# Side-chain swaps in an antibody against a bacterial phosphatase

A lysine on a helix of the protein-tyrosine-phosphatase from *Edaphobacter modestus* stood out in this site, because both chains of the starting antibody Fv met it. Around it lay charged side chains and a patch of leucines.

Target sequence: MLFVCEHGNVKSLMAASYFNQLAQELRLPFRAVSRGIAPDSTTVPPAIIQGLRADGFDVSSFHPSAVTSSDVSASQRVITIGTVLPVDAQLASAQPKIEQWNDVPPASVGYGATRDSLKRHIKELVEQLDKR

Starting design: VH: DVQLQESGPSLVKPSQTLSLTCSVTGDSVTSIGASWIRKFPGNRLEYMGYVTRNGGTSYNPSLKSRISITRDTSKNQYYLDLNSVTTEDTATYYCANLFLSYWGQGTLVTVSA VL: DIVLTQSPATLSVTPGNSVSLSCRASQSVGGELHWYQQKSHESPRLLIKYADILASGIPSRFRGRGRGTRFRLSINSVETEDFGMYFCQQSQNLLSTFGGGTKLEIK

This is the structural model for those sequences.
């Protein structure tokens, strides 16, 4: 699973963290990673570190990476959060496996609202994964 | 079009095992697993537990010594076994998808001598 | 255990009037609270998911609000088909719990 947001250190990191927690709890054979279209920092914002820590995650050492065509081709599903993949990365998807989440509020409005939106999307995504 | 359907005995004697089957047809809304829920006389709902498609289970602690939830993915069926039943286990039993957005019709099971 | 307390236990209402049902959680469930309707001889039907999102096919007269420990279900202009039981359910844990229910009945 590949989650991609603009910078790779907020929404996509939150999504990957909560996805991996749910997948582990349900004993599903899926794991997720976080990437950015254009990372603008080498670190995670303190508010995001604190919010994820409250839910049992330690992301203080995470460093965002830009998404590559290799990331896309290696992933069963690609989720973009408030962004669009570059054309070359879209072409690396041999089948429609790209899903867009464009209704996730920015974390600057409130961590809780972003988290709740992402967790809902993740449960809906997980419910569909075994249909393939 | 999706259907979940419970089947099994409507009457079980105390101390026996209650065994129910959930059959799923149409689009698979139970692709990651299924849940069992019961409604007692007096309208109290109790979540009993779940099984994932990969065989992971979790059970309500109040039932954990008596309950078993299993599946047969080739038949698209899920099973509930509740051991050593008493009259307090009289309820309508439902199967549902894992996140409870789709429910079967329910089957009333009476535990009586 | 997360305990959900619904109030009132019974609401009597004349069709056309509006009502509000309460669900209180013993600890925070974030937005992980869902509402179900159950009519006589039917299985529960999902009305509201994630506190405030209408489930598919549910009329817009139903509205959910809340976050954390306090949640409400509102029915604007109750119709005769709306009478029955209403349950809240939390999914903060995969082993869910349900509220005790509110009976909506004709006045």
């Amino acid at each position: 699973m590949l989650f991609v947001c603009e910078h790779g250190n907020v929404k996509s990191l939150m999504a990957a963290s909560y996805f991996n927690q749910l997948a582990q709890e349900l004993r599903l054979p899926f794991r997720a990673v976080s990437r950015g279209i254009a990372p603008d920092s080498t670190t995670v914002p303190p508010a995001i570190i604190q919010g994820l820590r409250a839910d049992g995650f330690d992301v203080s050492s995470f460093h965002p990476s830009a998404v590559t065509s290799s990331d896309v081709s290696a992933s069963q599903r690609v989720i973009t959060i408030g962004t669009v993949l570059p054309v070359d990365a879209q072409l690396a998807s041999a089948q429609p496996k790209i899903e867009q989440w464009n209704d996730v509020p920015p974390a600057s409005v409130g961590y809780g609202a972003t988290r709740d939106s992402l967790k809902r999307h993740i449960k809906e995504l997980v419910e569909q994964l075994d249909k393939r | 079009d999706v259907q979940l359907q419970e089947s099994g005995p409507s009457l079980v004697k105390p101390s026996q095992t209650l065994s129910l089957t959930c059959s799923v047809t149409g689009d698979s809304v139970t692709s990651i697993g299924a849940s069992w829920i019961r409604k007692f006389p007096g309208n109290r709902l109790e979540y009993m537990g779940y099984v994932t498609r990969n065989g992971g289970t979790s059970y309500n602690p109040s039932l954990k010594s008596r309950i078993s939830i299993t599946r047969d993915t080739s038949k698209n069926q899920y099973y509930l076994d509740l051991n050593s039943v008493t009259t307090e286990d009289t309820a309508t039993y439902y199967c549902a998808n894992l996140f409870l957005s789709y429910w079967g019709q329910g089957t009333l099971v009476t535990v009586s001598a | 255990d997360i305990v959900l307390t619904q109030s009132p236990a019974t609401l009597s209402v004349t069709p056309g009037n509006s009502v509000s049902l309460s669900c209180r959680a013993s600890q925070s469930v974030g937005g992980e609270l869902h509402w179900y309707q159950q009519k006589s001889h039917e299985s529960p039907r999902l009305l509201i998911k994630y506190a405030d999102i209408l489930a598919s096919g549910i009329p817009s007269r139903f509205r959910g609000r809340g976050r954390g420990t306090r949640f409400r279900l509102s029915i604007n202009s109750v119709e005769t088909e709306d009478f029955g039981m209403y349950f809240c359910q939390q999914s903060q844990n995969l082993l869910s719990t349900f509220g005790g229910g509110t009976k909506l009945e004709i006045k």

All structures and binding effects here were computed, and confirming them would take experiments. The prefixes H: and L: mark the binder's heavy and light chains, and unprefixed residues belong to the target. Numbering is sequential along each chain and follows no antibody scheme.

Each round made one swap in the running best, which at first was the starting design.

## Round 1: H:p.Ile32Arg

H:p.Ile32Arg, in CDR-H1, was predicted to make the antibody bind worse. Isoleucine had rested against Val126 and Asp130, whereas arginine kept only Asp130. Losing the nonpolar contact with valine may have outweighed the gains elsewhere: a backbone hydrogen bond from L:Gly31 to Asp116 and a salt bridge from L:Glu32 to Lys119.

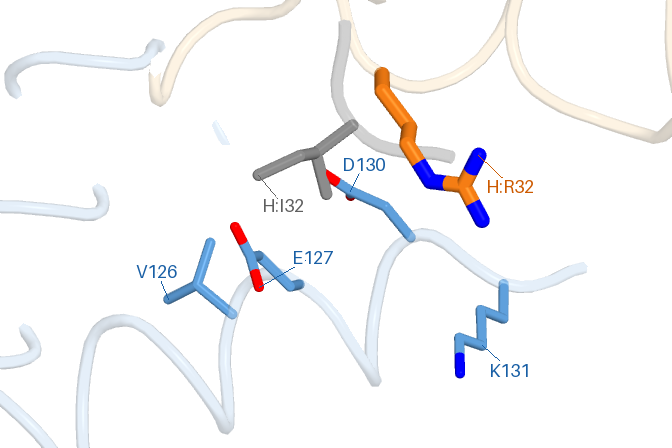
H:p.Ile32Arg near Val126 and Asp130, with the old side chain gray, the new one orange and target residues blue. Each close-up shows one of several predicted models, with close polar atoms joined by dashes; a bond that most other predictions lack is treated as absent in the text.

## Round 2: L:p.Glu32Gln

L:p.Glu32Gln, in CDR-L1, was modelled as a probable large impairment. The glutamate had formed a salt bridge with Lys123, the lysine met by both chains. Glutamine is similar in size but neutral, which suggested that the charge mattered. The variant could not be placed reliably on the target.

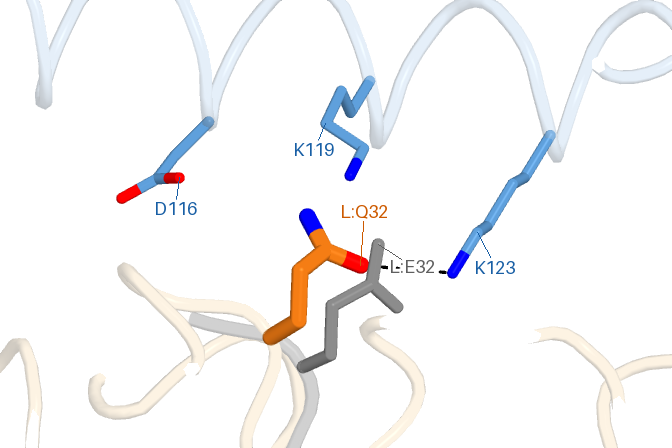
L:p.Glu32Gln beside Asp116, Lys119 and Lys123.

## Round 3: H:p.Phe99Ile

After H:p.Phe99Ile, in CDR-H3, the predicted affinity was far lower. The phenyl ring had lain against Lys123 and Glu127, whose carbon stems offer nonpolar surface beneath their charged tips. Shorter, branched isoleucine perhaps could not cover that surface, though its own contacts remained uncertain.

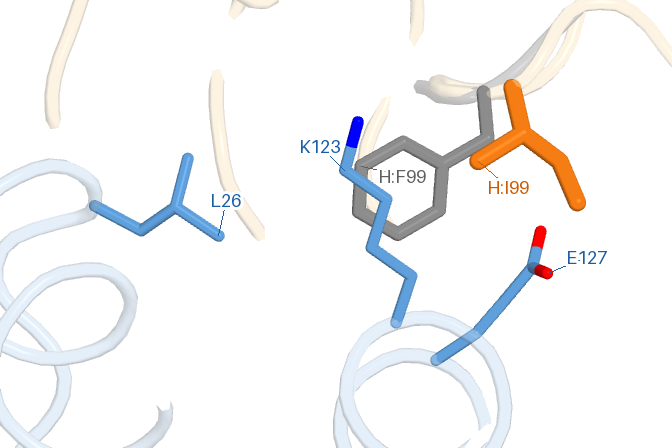
H:p.Phe99Ile laid onto the earlier design's pose, with Leu26, Lys123 and Glu127.

## Round 4: L:p.Gly30Glu

The L:p.Gly30Glu variant was about level with the running best in computed binding. This CDR-L1 glycine had only grazed Arg115 and Asp116. Glutamate formed a salt bridge with Arg115 but also approached the negative Asp116. Meanwhile, H:Ile32 lost its contact with Asp130, and L:Arg67 its hydrogen bond to the Gly112 backbone. Gains and costs plausibly cancelled, and the swap was not kept.

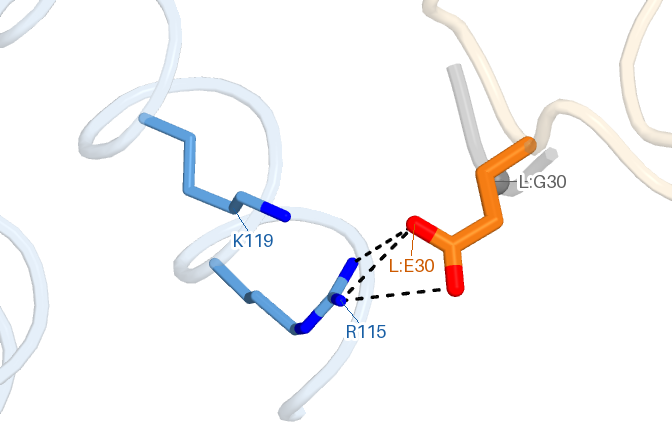
L:p.Gly30Glu with Arg115 and Lys119.

## Round 5: H:p.Phe99Leu

H:p.Phe99Leu was expected to make the antibody bind far worse. No dependable arrangement emerged to show what replaced the ring against Lys123 and Glu127. Leucine branches farther from the backbone than isoleucine yet also fared badly, so hydrophobicity alone seemed insufficient here.

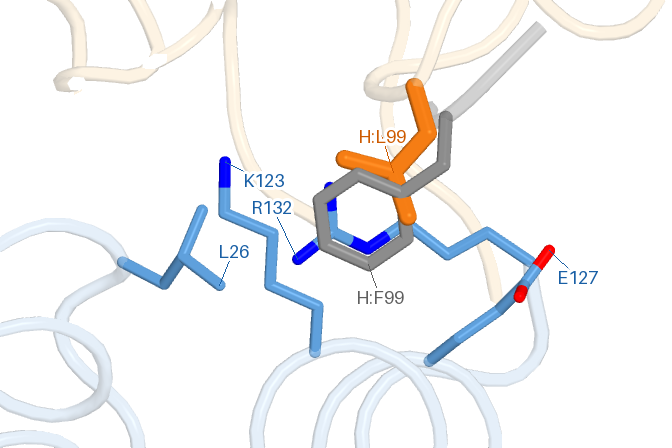
H:p.Phe99Leu among Leu26, Lys123, Glu127 and Arg132.

## Round 6: H:p.Thr52Asp

For H:p.Thr52Asp, in CDR-H2, the prediction was a probable severe impairment. Threonine had leaned on Leu26, while the aspartate variant had no trustworthy placement. A carboxylate is costly to strip of water, and a neighbouring leucine would presumably offer it nothing in return.

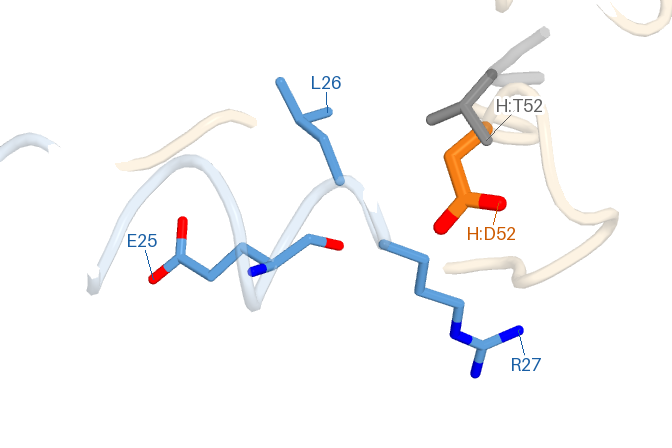
H:p.Thr52Asp next to Glu25, Leu26 and Arg27.

## Round 7: L:p.Glu32Val

After L:p.Glu32Val, the computed affinity fell sharply. Valine has no charge with which to preserve the salt bridge to Lys123, and the geometry of the complex became doubtful. With polar and nonpolar replacements both faring poorly, the missing negative charge was the simplest shared explanation.

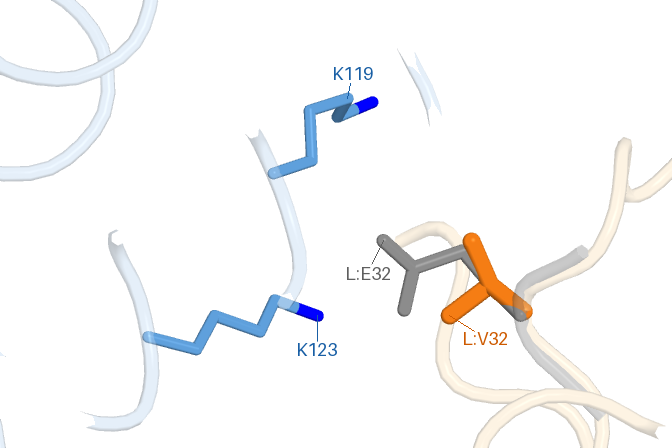
L:p.Glu32Val superimposed on the earlier design's pose, near Lys119 and Lys123.

## Round 8: L:p.Leu94Ala

The L:p.Leu94Ala variant was predicted to be a much weaker binder than the running best. This CDR-L3 leucine had nestled against Leu22, Glu25 and Leu26 on a target helix. Alanine's methyl group was probably too short to cover this largely hydrophobic patch, although the variant's position was unresolved.

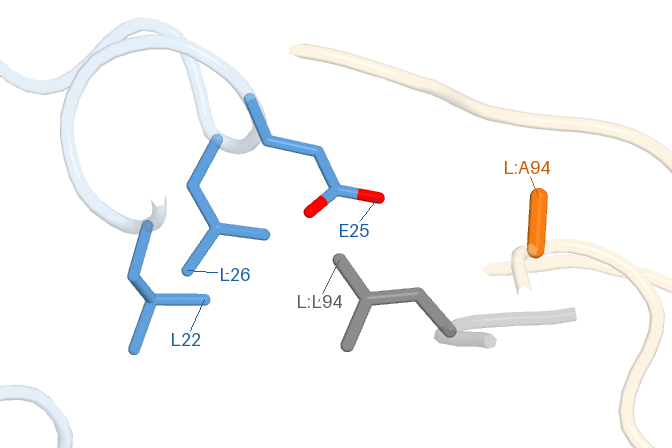
L:p.Leu94Ala placed on the earlier design's pose, facing Leu22, Glu25 and Leu26.

## Round 9: H:p.Asn97Glu

H:p.Asn97Glu, in CDR-H3, made the modelled binding far worse. Asparagine had made only glancing contact with Glu127. A longer, negative side chain might have repelled that glutamate or disturbed the binder's loop, but there was no reliable structure to distinguish these explanations.

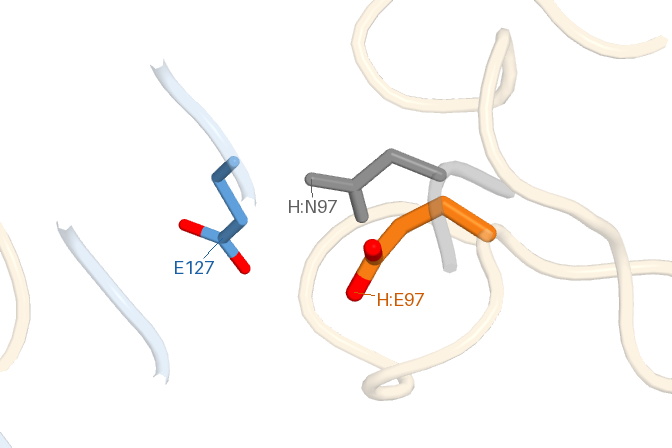
H:p.Asn97Glu alongside Glu127.

## Round 10: H:p.Phe99Glu

H:p.Phe99Glu was computed to be a probable major impairment. It removed the ring that had covered Lys123 and Glu127, leaving the binding mode uncertain. An acid might seem a natural partner for the lysine, but it sacrificed aromatic surface and may also have repelled Glu127.

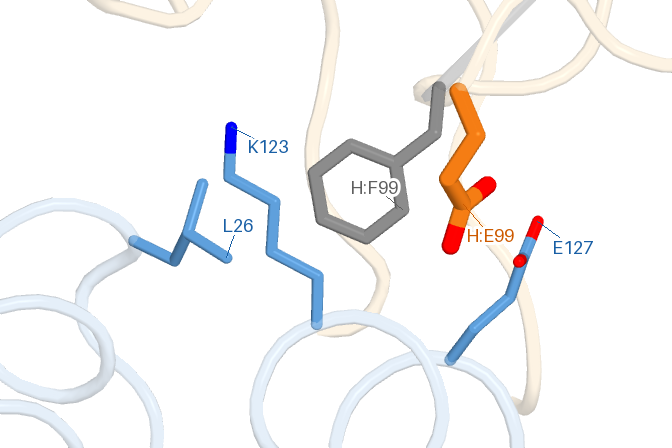
H:p.Phe99Glu overlaid on the earlier design's pose, with Leu26, Lys123 and Glu127.

## Round 11: H:p.Phe99Tyr

After H:p.Phe99Tyr, the expected affinity was much lower. Tyrosine retained the ring that had met Lys123 and Glu127 and added only a hydroxyl, yet no convincing complex resulted. Perhaps the hydroxyl lacked room or a hydrogen-bond partner. Together, the swaps here suggested a need for phenylalanine's particular shape and nonpolar edge.

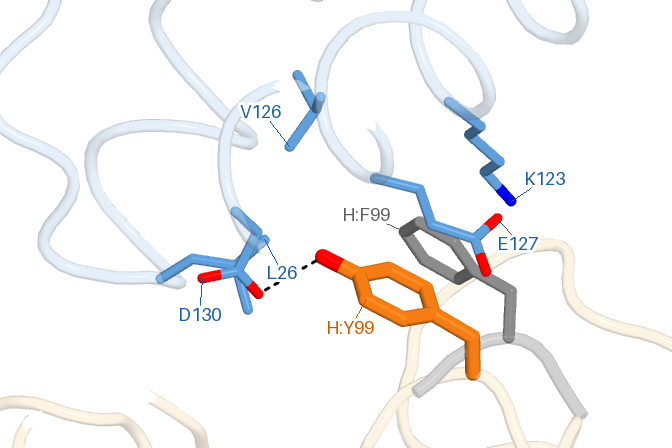
H:p.Phe99Tyr amid Leu26, Lys123, Val126, Glu127 and Asp130.

## Round 12: H:p.Ser31Asn

The H:p.Ser31Asn variant was modelled as a far weaker binder than the running best. The small CDR-H1 serine had sat against Asp130, and where asparagine would settle was unclear. Crowding was possible, but the contacts did not explain so large a loss.

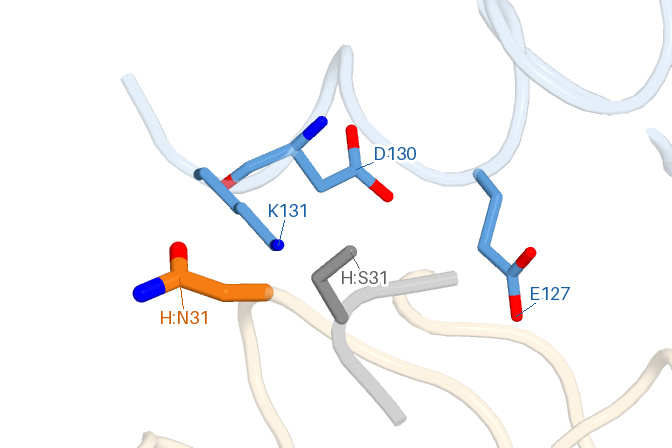
H:p.Ser31Asn laid onto the earlier design's pose, near Glu127, Asp130 and Lys131.

## Round 13: L:p.Tyr50Gly

L:p.Tyr50Gly, in CDR-L2, was predicted to make the antibody bind much worse. Tyrosine had pressed against Arg120 and Lys123, whose long cationic side chains suit an aromatic face. Glycine removed that face and may have loosened the loop, and the variant's fit could not be established.

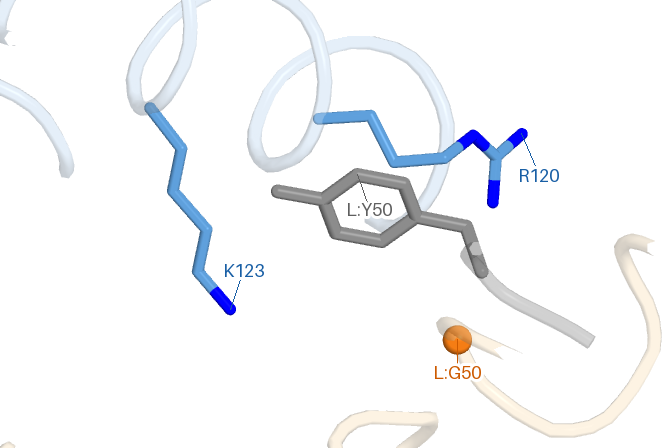
L:p.Tyr50Gly beside Arg120 and Lys123.

## Round 14: H:p.Gly56Ala

For H:p.Gly56Ala, in CDR-H2, the prediction was a probable improvement. Glycine had scarcely reached Arg27 in a target loop, whereas alanine rested against it. Elsewhere, H:Ser28 gained contact with Lys131, and L:Glu32 a salt bridge with Lys119. The added methyl plausibly filled a small gap or steadied the binder's loop. This variant became the running best.

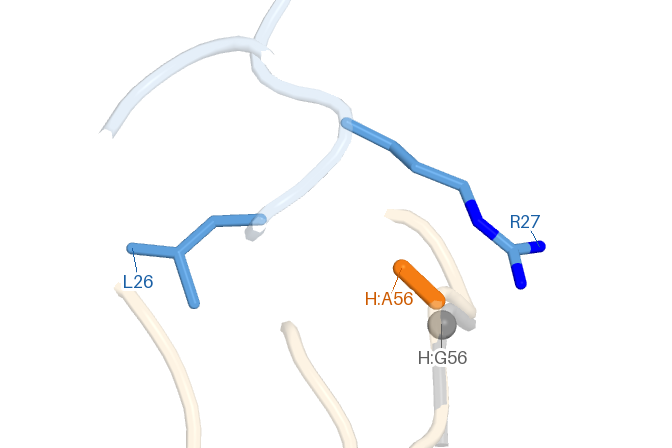
H:p.Gly56Ala with Leu26 and Arg27.

## Round 15: H:p.Ile32Arg

After H:p.Ile32Arg, now made alongside H:Ala56, the predicted affinity was far lower. In the running best, isoleucine had touched Val126 and Glu127. Arginine lay against Glu127 and Asp130 and formed a salt bridge with the latter, but again gave up Val126. H:Ser28 also lost Lys131, and L:Tyr50 lost Lys123. The new charge pair apparently could not repay the lost packing.

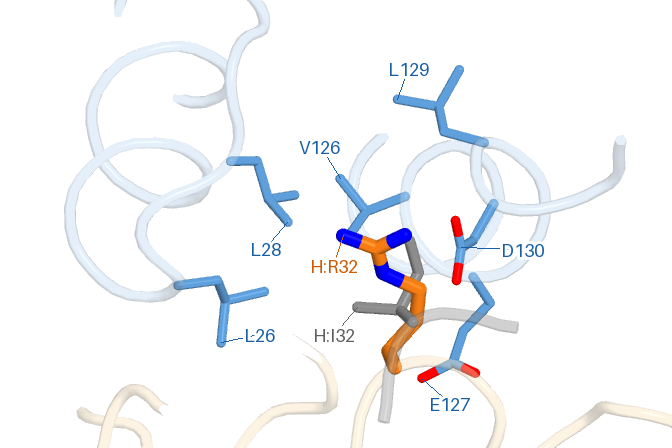
H:p.Ile32Arg with nearby residues including Val126, Glu127 and Asp130.

## Round 16: L:p.Gln92Glu

The L:p.Gln92Glu variant was computed to be a stronger binder than the running best. This CDR-L3 glutamine had only brushed Arg115 and Lys119, while the similarly shaped glutamate formed salt bridges with both. That attraction seemingly outweighed the nearby negative Asp55 and the loss of the links from H:Ser28 to Lys131 and from L:Glu32 to Lys119. The swap joined H:p.Gly56Ala in the running best.

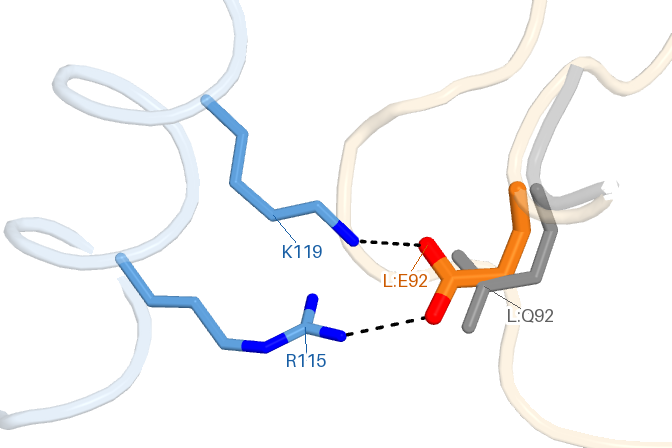
L:p.Gln92Glu beside Arg115 and Lys119.

## Round 17: H:p.Ser31Asn

H:p.Ser31Asn, repeated on the updated running best, was expected to make the antibody bind worse. Serine had by now only skimmed Asp130, and asparagine made similarly faint contact with Lys131. H:Arg53 gained a hydrogen bond to the Leu129 backbone. These contacts did not account for the decline, and serine stayed.

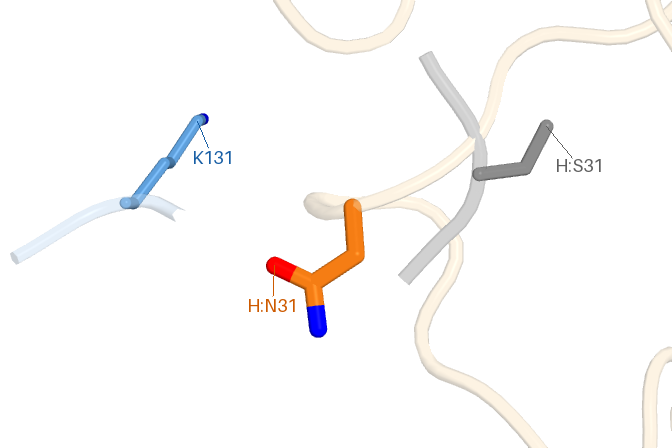
H:p.Ser31Asn near Lys131, with the old binder laid onto the new pose.

## The resulting design

The overall best carried H:p.Gly56Ala and L:p.Gln92Glu. It was predicted to bind far better than the starting design, and its interface was modelled with confidence.

Final design: VH: DVQLQESGPSLVKPSQTLSLTCSVTGDSVTSIGASWIRKFPGNRLEYMGYVTRNGATSYNPSLKSRISITRDTSKNQYYLDLNSVTTEDTATYYCANLFLSYWGQGTLVTVSA VL: DIVLTQSPATLSVTPGNSVSLSCRASQSVGGELHWYQQKSHESPRLLIKYADILASGIPSRFRGRGRGTRFRLSINSVETEDFGMYFCQQSENLLSTFGGGTKLEIK

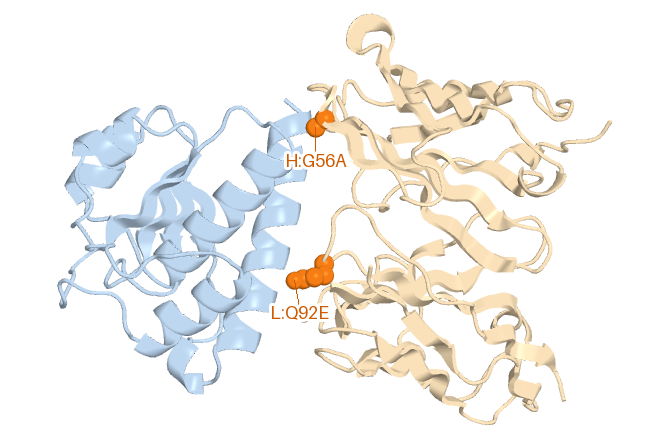
The whole final complex, with the target pale blue, the binder pale orange and the side chains changed by H:p.Gly56Ala and L:p.Gln92Glu as orange spheres.

## What this target wants from a binder

The predictions favored acids facing the target's basic residues: L:Glu32 at Lys123, and L:Glu92 at Arg115 and Lys119. They also favored rings against long charged side chains, with H:Phe99 on Lys123 and Glu127, and L:Tyr50 on Arg120.

Around the leucine patch and Val126, they preferred uncharged side chains with enough reach: L:Leu94, H:Thr52 and H:Ile32. Small residues suited the edges, with H:Ala56 against Arg27 and H:Ser31 near Asp130.

Other modelled contacts went untested by swaps. They included H:Leu98 against Leu26, hydrogen bonds from L:Ser91 to Lys123 and from H:Asn54 to the Arg27 backbone, and salt bridges from H:Arg53 to Asp130 and from the framework residue L:Arg67 to Asp116.

The predictions argued against neutralizing L:Glu32, trimming L:Tyr50 or L:Leu94, enlarging H:Ser31 to asparagine, or replacing H:Phe99, even with tyrosine. Added charge depended on its surroundings: an acid replacing L:Gly30 brought no net gain, while acids replacing H:Thr52 or H:Asn97 and an arginine replacing H:Ile32 were all disfavored.